# Fitting a nanobody to a DinB-like protein

How do you cover a protein surface where charged and greasy side chains sit side by side? Nonpolar groups gain from being buried, while charged ones pay for leaving water unless they find a partner. That is the problem posed by our target, a DinB-like domain-containing protein from Bacillales, at a site built from both helices and loops.

Here is the target: MKLVAFFPYRNDVRKILIPYLNQLTEEQWYATHPAHPNSIAWIVEHIARSEDEWINVISFKGTCQLSKTMDHPQQILQAYIDIRNQTDLKLNSMIYDEYAPAIQLPRFSDGWEPPSAPTLRWIFHHVFDHESYHVGQIGVIARLNGFPGPLF

And here is the starting binder, a nanobody: QVQLQESGGGLVQAGDSLRLSCAASGRTFSIYAMGWFRQAPGKEREFVAASGKNTEYADSVKGRFTISRNNAKNTVYLQMNSLKPEDTAVYYCVARVYGGLDVVEVESLYDYWGQGTQVTVSS

Co-folded model of the target and the binder:
Amino acid sequence: MKLVAFFPYRNDVRKILIPYLNQLTEEQWYATHPAHPNSIAWIVEHIARSEDEWINVISFKGTCQLSKTMDHPQQILQAYIDIRNQTDLKLNSMIYDEYAPAIQLPRFSDGWEPPSAPTLRWIFHHVFDHESYHVGQIGVIARLNGFPGPLF
Amino acid sequence: QVQLQESGGGLVQAGDSLRLSCAASGRTFSIYAMGWFRQAPGKEREFVAASGKNTEYADSVKGRFTISRNNAKNTVYLQMNSLKPEDTAVYYCVARVYGGLDVVEVESLYDYWGQGTQVTVSS
């Protein structure tokens, strides 16, 4: 069984989110609110970079694939799209191994530890859950700043 | 876009103290974290300490070394107390301009590296 078979709906959230982001003005991308100080731009970049680091650095012991700087919403959105295209290629090339050992993780600064054994399957699961968590925050930020959030 | 310059290395006796400094210049407002790695002769580079959202130390230096940062000067310091011969290494200042994960020990996550400063601890 291919590893990808465990995540058939991983891209449903972004099928809604990408068109929504394409319609935002630059002002909306960078809007902040005291109750939630991170902008949509920050969150989308964070989703993309966290995916890059979990998969390319932690799991596959390589280097980050995304550019060090992203100065415009179009660059941030493209990075969000590009990193998932790479993730999908990796998922489609891999066979699920029920007996695969946990990936050795670096120490997290806040002492965070995964709630389950960090197998490669768990790491992909966590990447997709983390994305969905932050997409929920995008909806909150939009409403706090007086414009509609994405419709799910 | 960021340049790092270490200073303060040298030759000291076991039990002595030494303070390393690293000044950042260039696009310094984008720096997320600064820290130190070291490489002893014939060994792989290893994490020493970092200051970003949180401050972290390698287990081998915890309690003996203190990292501090002066954001106004874009400078990070490493106060090294109770030095041992096994602390002998080239010490590299490092800077990370963006943090996805809150991880400090992985050298490939650091975007900029200084040229290094030698610390030699004799017995």
């Amino acid at each position: 069984m291919k590893l990808v078979a465990f995540f058939p709906y991983r891209n449903d959230v972004r099928k809604i989110l990408i068109p929504y982001l394409n319609q935002l003005t630059e002002e909306q991308w960078y809007a902040t609110h005291p109750a939630h100080p991170n902008s949509i731009a920050w969150i989308v970049e964070h989703i993309a970079r966290s995916e890059d680091e979990w998969i390319n650095v932690i799991s596959f012991k390589g280097t980050c694939q995304l550019s060090k700087t992203m100065d415009h919403p179009q660059q941030i959105l493209q990075a969000y799209i590009d990193i998932r295209n790479q993730t999908d290629l990796k998922l489609n090339s891999m066979i699920y191994d029920e007996y695969a050992p946990a990936i050795q993780l670096p120490r997290f600064s806040d002492g965070w530890e995964p709630p389950s054994a960090p197998t490669l399957r768990w790491i992909f699961h966590h990447v997709f859950d983390h994305e969905s968590y932050h997409v929920g925050q995008i909806g909150v930020i939009a409403r706090l700043n007086g414009f509609p959030g994405p419709l799910f | 876009q960021v340049q790092l310059q270490e200073s303060g290395g040298g030759l000291v006796q076991a039990g002595d103290s030494l303070r390393l400094s690293c000044a950042a210049s260039g696009r310094t407002f984008s720096i997320y974290a600064m820290g130190w790695f070291r490489q002893a002769p014939g060994k792989e580079r290893e994490f020493v300490a970092a200051s970003g959202k949180n401050t972290e130390y390698a287990d081998s230096v915890k309690g003996r070394f203190t990292i501090s940062r002066n954001n106004a000067k874009n400078t990070v310091y490493l106060q090294m107390n109770s030095l041992k011969p096994e602390d002998t290494a080239v010490y590299y200042c490092v800077a990370r301009v963006y943090g996805g994960l809150d991880v400090v020990e992985v050298e490939s996550l650091y975007d900029y590296w200084g040229q290094g400063t030698q610390v030699t601890v004799s017995s």

We number residues sequentially along each chain, without an antibody numbering scheme, and substitutions always refer to the binder. Every structure and every change in binding you will meet is computed, and none is measured in the lab. In each round, a variant is compared with the best design so far, which we call the parent.

## 1. N54K/L101V

We begin with N54K in CDR2 and L101V in CDR3. N54 rests against the target's S109. L101 sits among the target's S50, E53, W54, I58 and F108, and its backbone hydrogen-bonds to E53.

In the N54K/L101V variant, the binder's predicted hold on the target is stronger, so this becomes the parent.

K54 now lies against the target's D110, where a positive charge should be welcome. The shorter V101 keeps the backbone bond and much of the packing, and the binder's E105 gains a hydrogen bond to the backbone of target R107. Either substitution could be responsible.

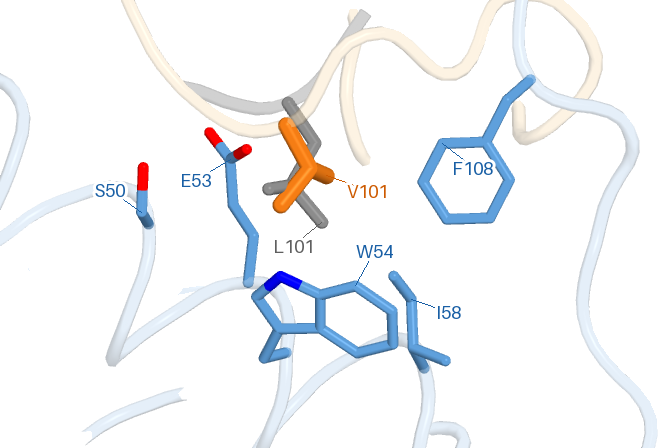
L101V beside target S50, E53, W54, I58 and F108, with the old side chain in gray, the new one in orange and the target's residues in blue. Dashes in these pictures mark polar contacts in a single prediction; a bond that most other predictions lack is treated as absent in the text.

## 2. R96K

Next is R96K, in CDR3. The arginine forms a salt bridge with E53, on a helix of the target.

According to the structural model, R96K decreases binding to the target, and we keep the parent.

The model cannot place this variant with confidence, so we have no new contacts to read. Lysine preserves the charge, but arginine's longer reach and flat guanidinium group may be needed to engage the carboxylate.

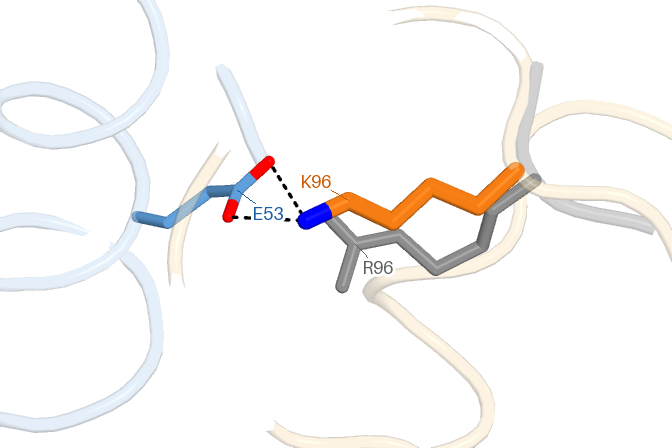
R96K, shown with the target's E53.

## 3. S108G

S108G removes a small side chain from CDR3. The serine only grazes the target's V57, G62 and T63.

When we set the S108G variant against the parent, its predicted binding is inferior, and the parent stays.

G108 just brushes the target's V57, while the binder's Y112 comes to rest on target K68. These contacts offer no clear explanation for the loss.

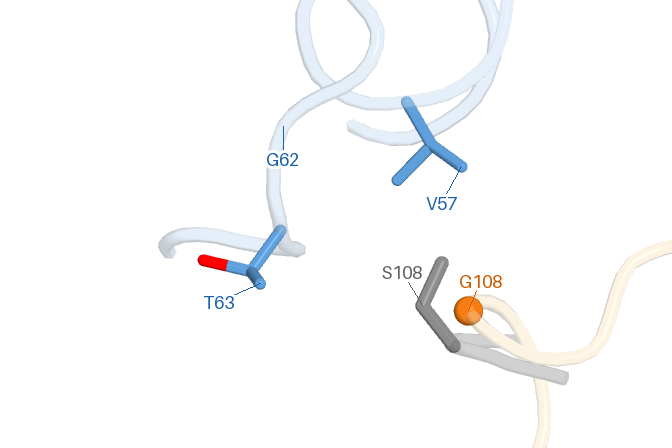
S108G near the target's V57, G62 and T63.

## 4. E56L/S108G

Now S108G is paired with E56L in CDR2. In the parent, E56 leans on the target's S109, and S108 makes the glancing contacts we just saw.

With E56L/S108G, the binder's modelled grip on the target is far stronger. Both substitutions pass into the new parent.

L56 packs against the target's R107, and G108 lightly touches target C64. Elsewhere, the binder's V101 reaches target F108, and its D102 hydrogen-bonds to the backbone of target D110. Since S108G alone was unfavorable, the gain points to E56L, at least alongside that glycine. Arginine has a hydrocarbon stalk beneath its charged tip, and leucine can plausibly cover it without burying a charge of its own.

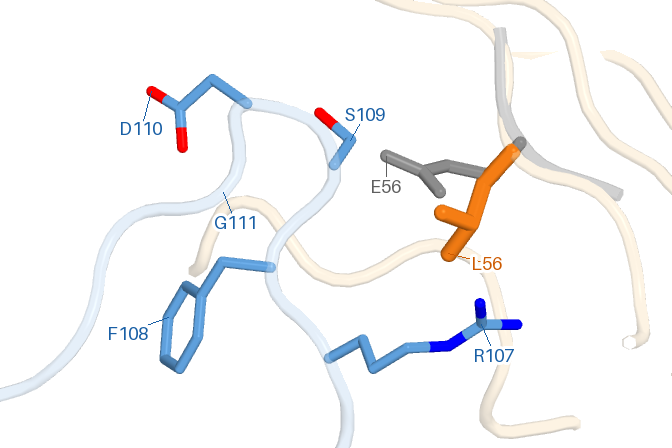
E56L beside the target loop running from R107 to G111.

## 5. L56K

We stay at this position with L56K, replacing the leucine that lies on the target's R107.

The structural model predicts that L56K greatly decreases binding, so leucine remains.

K56 contacts the target's S109 instead, perhaps repelled by the positive R107. The neighbors shift too: the binder's K54 and V104 stop packing on target S109, and its D102 trades the hydrogen bond to target D110 for a backbone bond to S109.

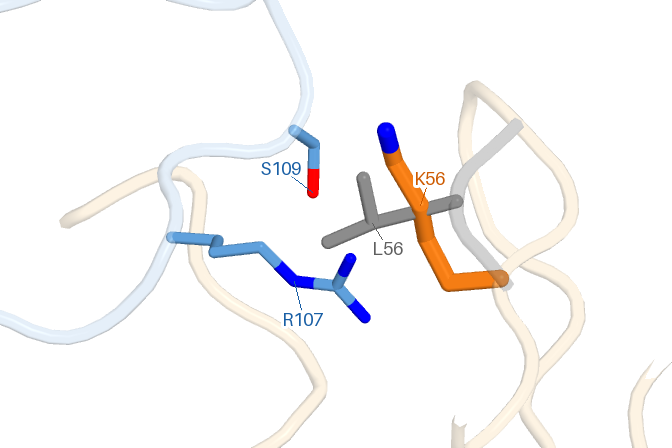
L56K with the target's R107 and S109.

## 6. D59Q/V106F

This round combines D59Q in CDR2 with V106F in CDR3. D59 makes a salt bridge with the target's R107, and V106 sits on the target's P106.

Compared with the parent, D59Q/V106F comes out inferior in computed binding, and we set it aside.

Q59 finds no lasting partner. F106 spreads across the target's V57, I58 and P106, while in CDR1 the binder's R27 loses its salt bridge to target D71. The lost ion pairs may outweigh the added packing, or the ring may fit poorly; we cannot separate the two.

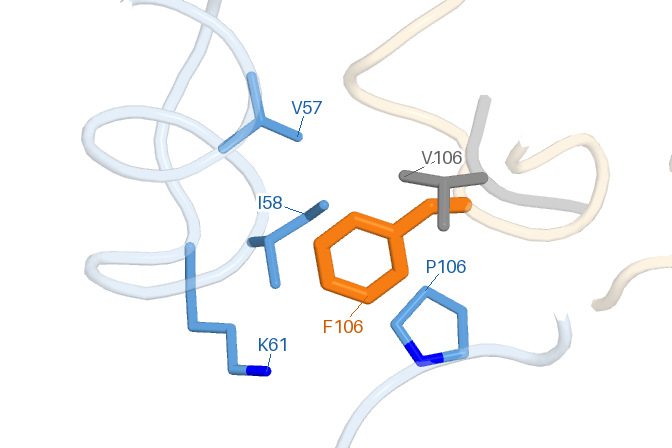
V106F among the target's V57, I58, K61 and P106.

## 7. A58G/L109T

Here we have A58G in CDR2 and L109T in CDR3. A58 is only just in touch with the target's R107, whereas L109 packs against the target's E53 and V57.

In this variant, the binder's hold is predicted to be weaker, and the parent is unchanged.

G58 still skims target R107, but T109 hardly reaches target V57. The binder's V103 picks up target I58, while its D102 and V104 lose contacts with target D110 and S109, respectively. Threonine is probably too short and polar to replace leucine here, although a more flexible backbone at G58 could contribute.

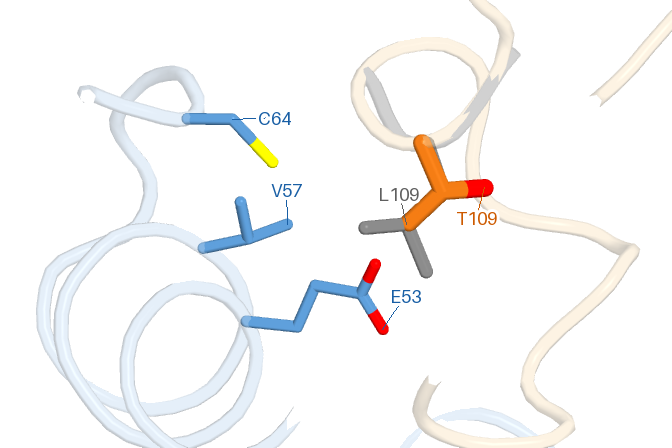
L109T near the target's E53, V57 and C64.

## 8. G99S/V106T

G99S and V106T each bring a hydroxyl into CDR3. G99 hydrogen-bonds through its backbone to the target's H46, and V106 rests on the target's P106.

According to the model, G99S/V106T leaves binding essentially unaffected, so we continue with the parent.

S99 keeps the backbone bond, adds a side-chain hydrogen bond to target H46 and packs on target W42. T106 makes only faint contact with target V57 and P106. A gain at one position may cancel a loss at the other, or neither may matter much.

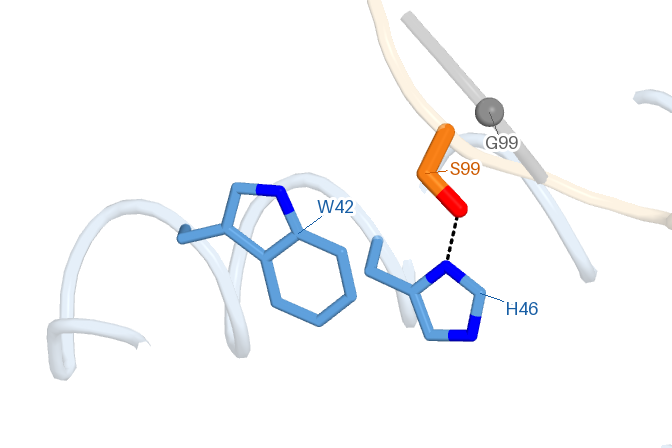
G99S beside the target's W42 and H46.

## 9. Y57T/G100T

Now take Y57T in CDR2 with G100T in CDR3. The backbone of Y57 hydrogen-bonds to the target's R107, and G100 lies at the very edge of contact with the target's H46, S50 and E53.

Set against the parent, Y57T/G100T has inferior predicted binding and is not carried forward.

T57 loses the backbone bond and only grazes target R107. T100 packs on target H46 and R49 and hydrogen-bonds to E53, and the binder's Y98 gains a hydrogen bond to target E45. So added contacts guarantee nothing. The lost bond may matter more, or the loop may need glycine's backbone freedom at position 100.

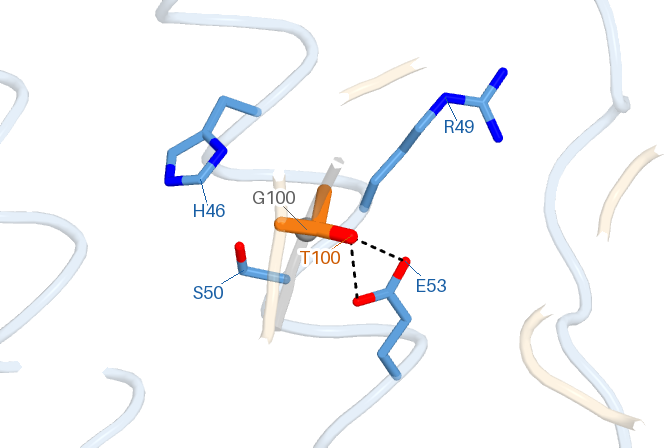
G100T with the target's H46, R49, S50 and E53.

## 10. E105K/L109D

E105K reverses a charge in CDR3, and L109D introduces one. E105 packs on the target's P106 and R107, forming a salt bridge with that arginine and a hydrogen bond to its backbone. L109 covers the target's E53 and V57.

In the E105K/L109D variant, the computed hold on the target is far weaker. The parent stands.

No reliable binding arrangement emerges. In the parent's geometry, K105 would face target R107 and D109 would approach target E53, so like-charge repulsion at either place is a reasonable explanation.

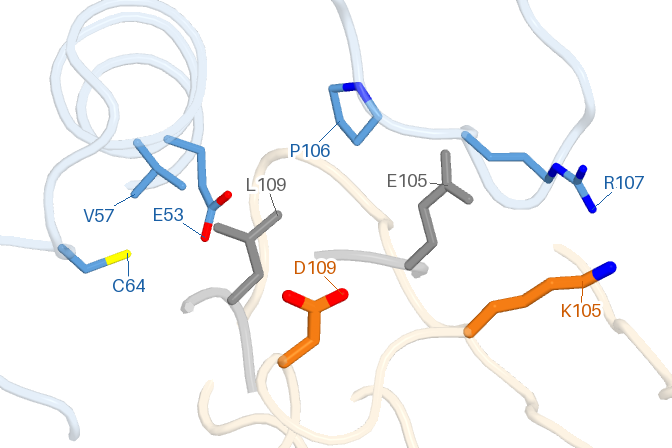
E105K/L109D with the target's E53, V57, C64, P106 and R107.

## 11. R96Q/V101I

Both R96Q and V101I fall in CDR3. R96 pairs with the target's E53, while V101 nestles among the target's S50, W54, I58 and F108 and bonds to E53 through its backbone.

The model indicates that R96Q/V101I decreases binding, and we retain the parent.

Q96 has no consistent contact with the target. I101 keeps the backbone bond and similar packing, touching target E53 in place of F108. Given round 2, the missing arginine is the likelier cause, though isoleucine may share the cost.

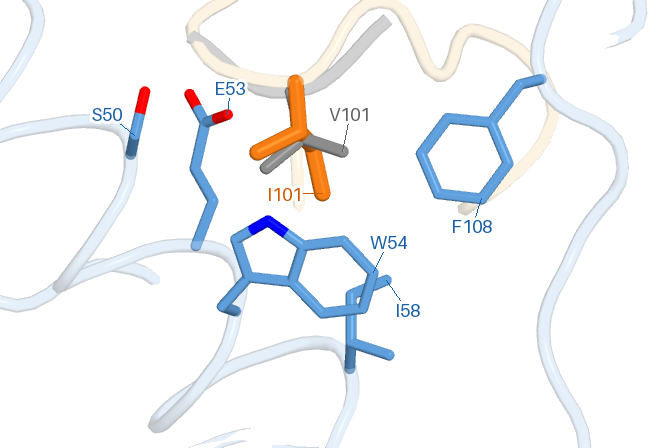
V101I among the target's S50, E53, W54, I58 and F108.

## 12. G99Q

G99Q puts a long, neutral, polar side chain on the CDR3 glycine whose backbone bonds to the target's H46.

Weighed against the parent, the G99Q variant shows superior predicted binding and takes its place.

Q99 preserves the backbone bond and packs on the target's W42 and H46, although the binder's K54 stops packing on target S109. Glutamine seems long enough to lie along these aromatic rings, covering surface that glycine leaves bare. Serine also reached W42 in round 8, but covered less and came with a second substitution.

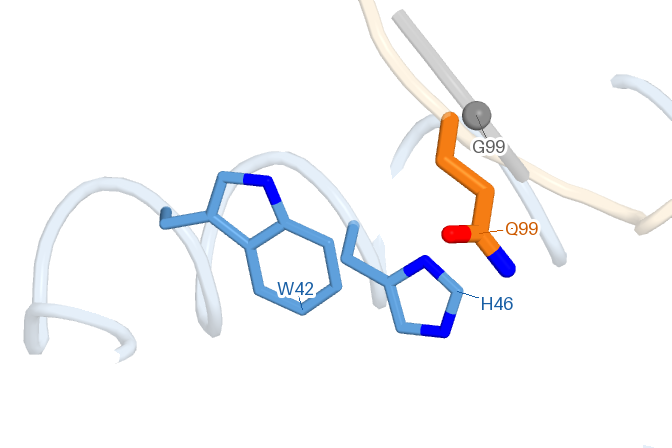
G99Q beside the target's W42 and H46.

## 13. D102S/D111W

D102S/D111W removes two acids from CDR3. D102 packs on the target's S109 and hydrogen-bonds to it through both backbone and side chain. It also bonds to the backbone of target D110, despite their like charges. D111 packs on the target's K68 and makes a backbone hydrogen bond to it.

In this variant, the binder's predicted hold is much weaker, so both aspartates stay.

S102 still bonds to target S109 and D110, and W111 keeps the backbone bond to target K68 but not the packing. New contacts appear along CDR3, including the binder's Y110 on target R49, but its L109 leaves target V57. In CDR2, K53 loses a salt bridge to target D110, and K54 a backbone bond to target S109. D102 may help organize this network, though W111 could also be costly.

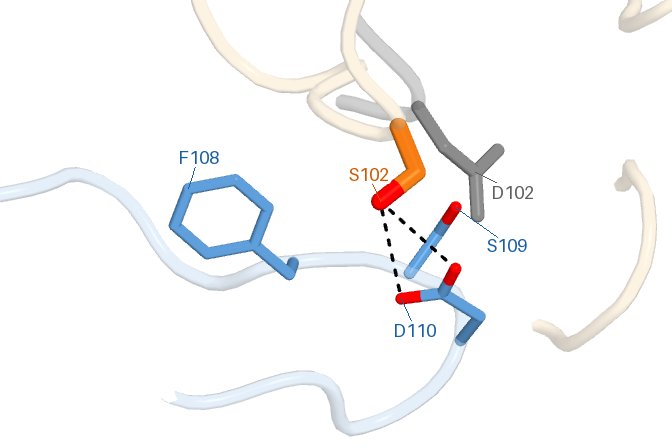
D102S against the target's F108, S109 and D110.

## 14. L56F

L56F exchanges the CDR2 leucine on the target's R107 for an aromatic ring.

According to the structural model, L56F reduces binding, and the parent keeps its leucine.

F56 still packs on target R107, and the binder's D59 regains a salt bridge with that arginine. However, the binder's K53, K54 and D102 each lose a polar contact with target S109 or D110. The larger, stiffer ring probably nudges its neighbors out of position, suggesting that shape matters here along with nonpolar character.

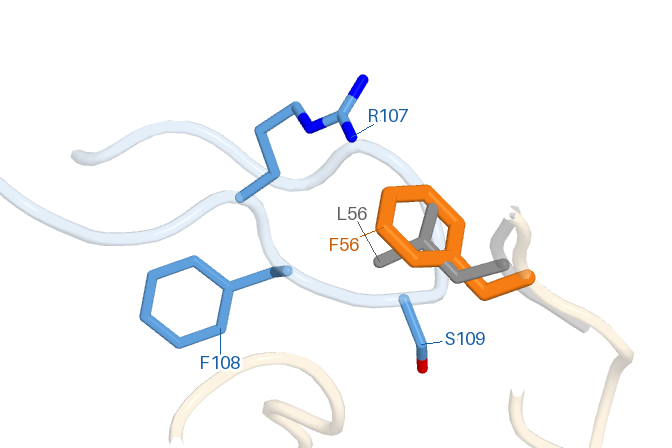
L56F beside the target's R107, F108 and S109.

## 15. Y98I/D102S

This round pairs Y98I with D102S, both in CDR3. Y98 lies across the target's E45 and R49, and D102 makes its hydrogen bonds to target S109 and D110.

Against the parent, the computed binding of Y98I/D102S is far inferior, and the variant is dropped.

I98 touches only target R49. S102 keeps hydrogen bonds to target S109 and D110 but no longer packs on S109, and the binder's K53 and K54 lose the same polar contacts as in round 13. That repetition casts suspicion on D102S, although it is never tested alone and the loss of tyrosine's broad ring may also count.

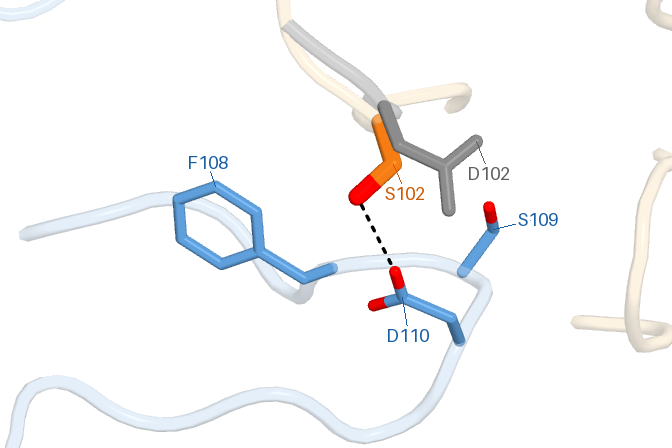
D102S with the target's F108, S109 and D110.

## What this target wants from a binder

The best design overall comes from round 12 and carries N54K/E56L/G99Q/L101V/S108G. It is predicted to bind far better than the starting nanobody, with a confidently modelled interface.

Here is its sequence: QVQLQESGGGLVQAGDSLRLSCAASGRTFSIYAMGWFRQAPGKEREFVAASGKKTLYADSVKGRFTISRNNAKNTVYLQMNSLKPEDTAVYYCVARVYQGVDVVEVEGLYDYWGQGTQVTVSS

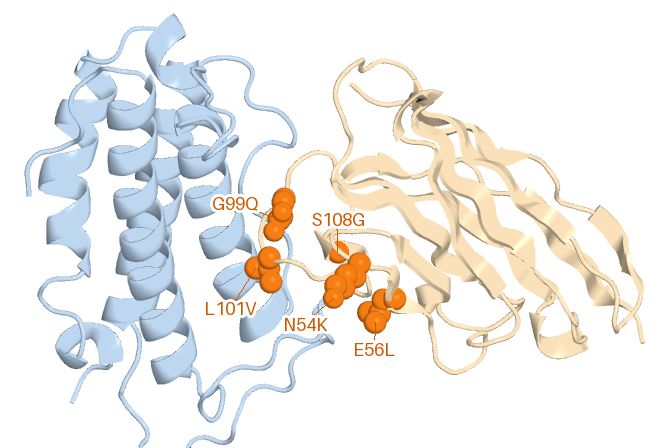
The whole final complex, with the target in pale blue, the binder in pale orange and the side chains that differ from the start as orange spheres.

On the target's helices, the predictions favor arginine at binder position 96 to pair with E53, and glutamine at 99 to cover W42 and H46. These are the clearest preferences there, since both positions are tested alone. The favored design also has a compact nonpolar residue at 101 against target W54 and I58, tyrosine at 98 across target E45 and R49, and leucine at 109 on target V57.

On the target loop from P106 to D110, the predictions favor leucine at binder position 56, lying on R107. Paired substitutions give more tentative support to glutamate at 105 facing that arginine, aspartate at 102 bonding to target S109 and D110, and lysine at 54, which joins the binder's K53 beside D110.

What they disfavor is lysine or a bulky ring at position 56, a stand-in for the arginine at 96, and new charges facing like charges on the target. Above all, check the neighbors: several variants with weaker predicted binding add contacts in one place while loosening the polar network around the target's S109 and D110.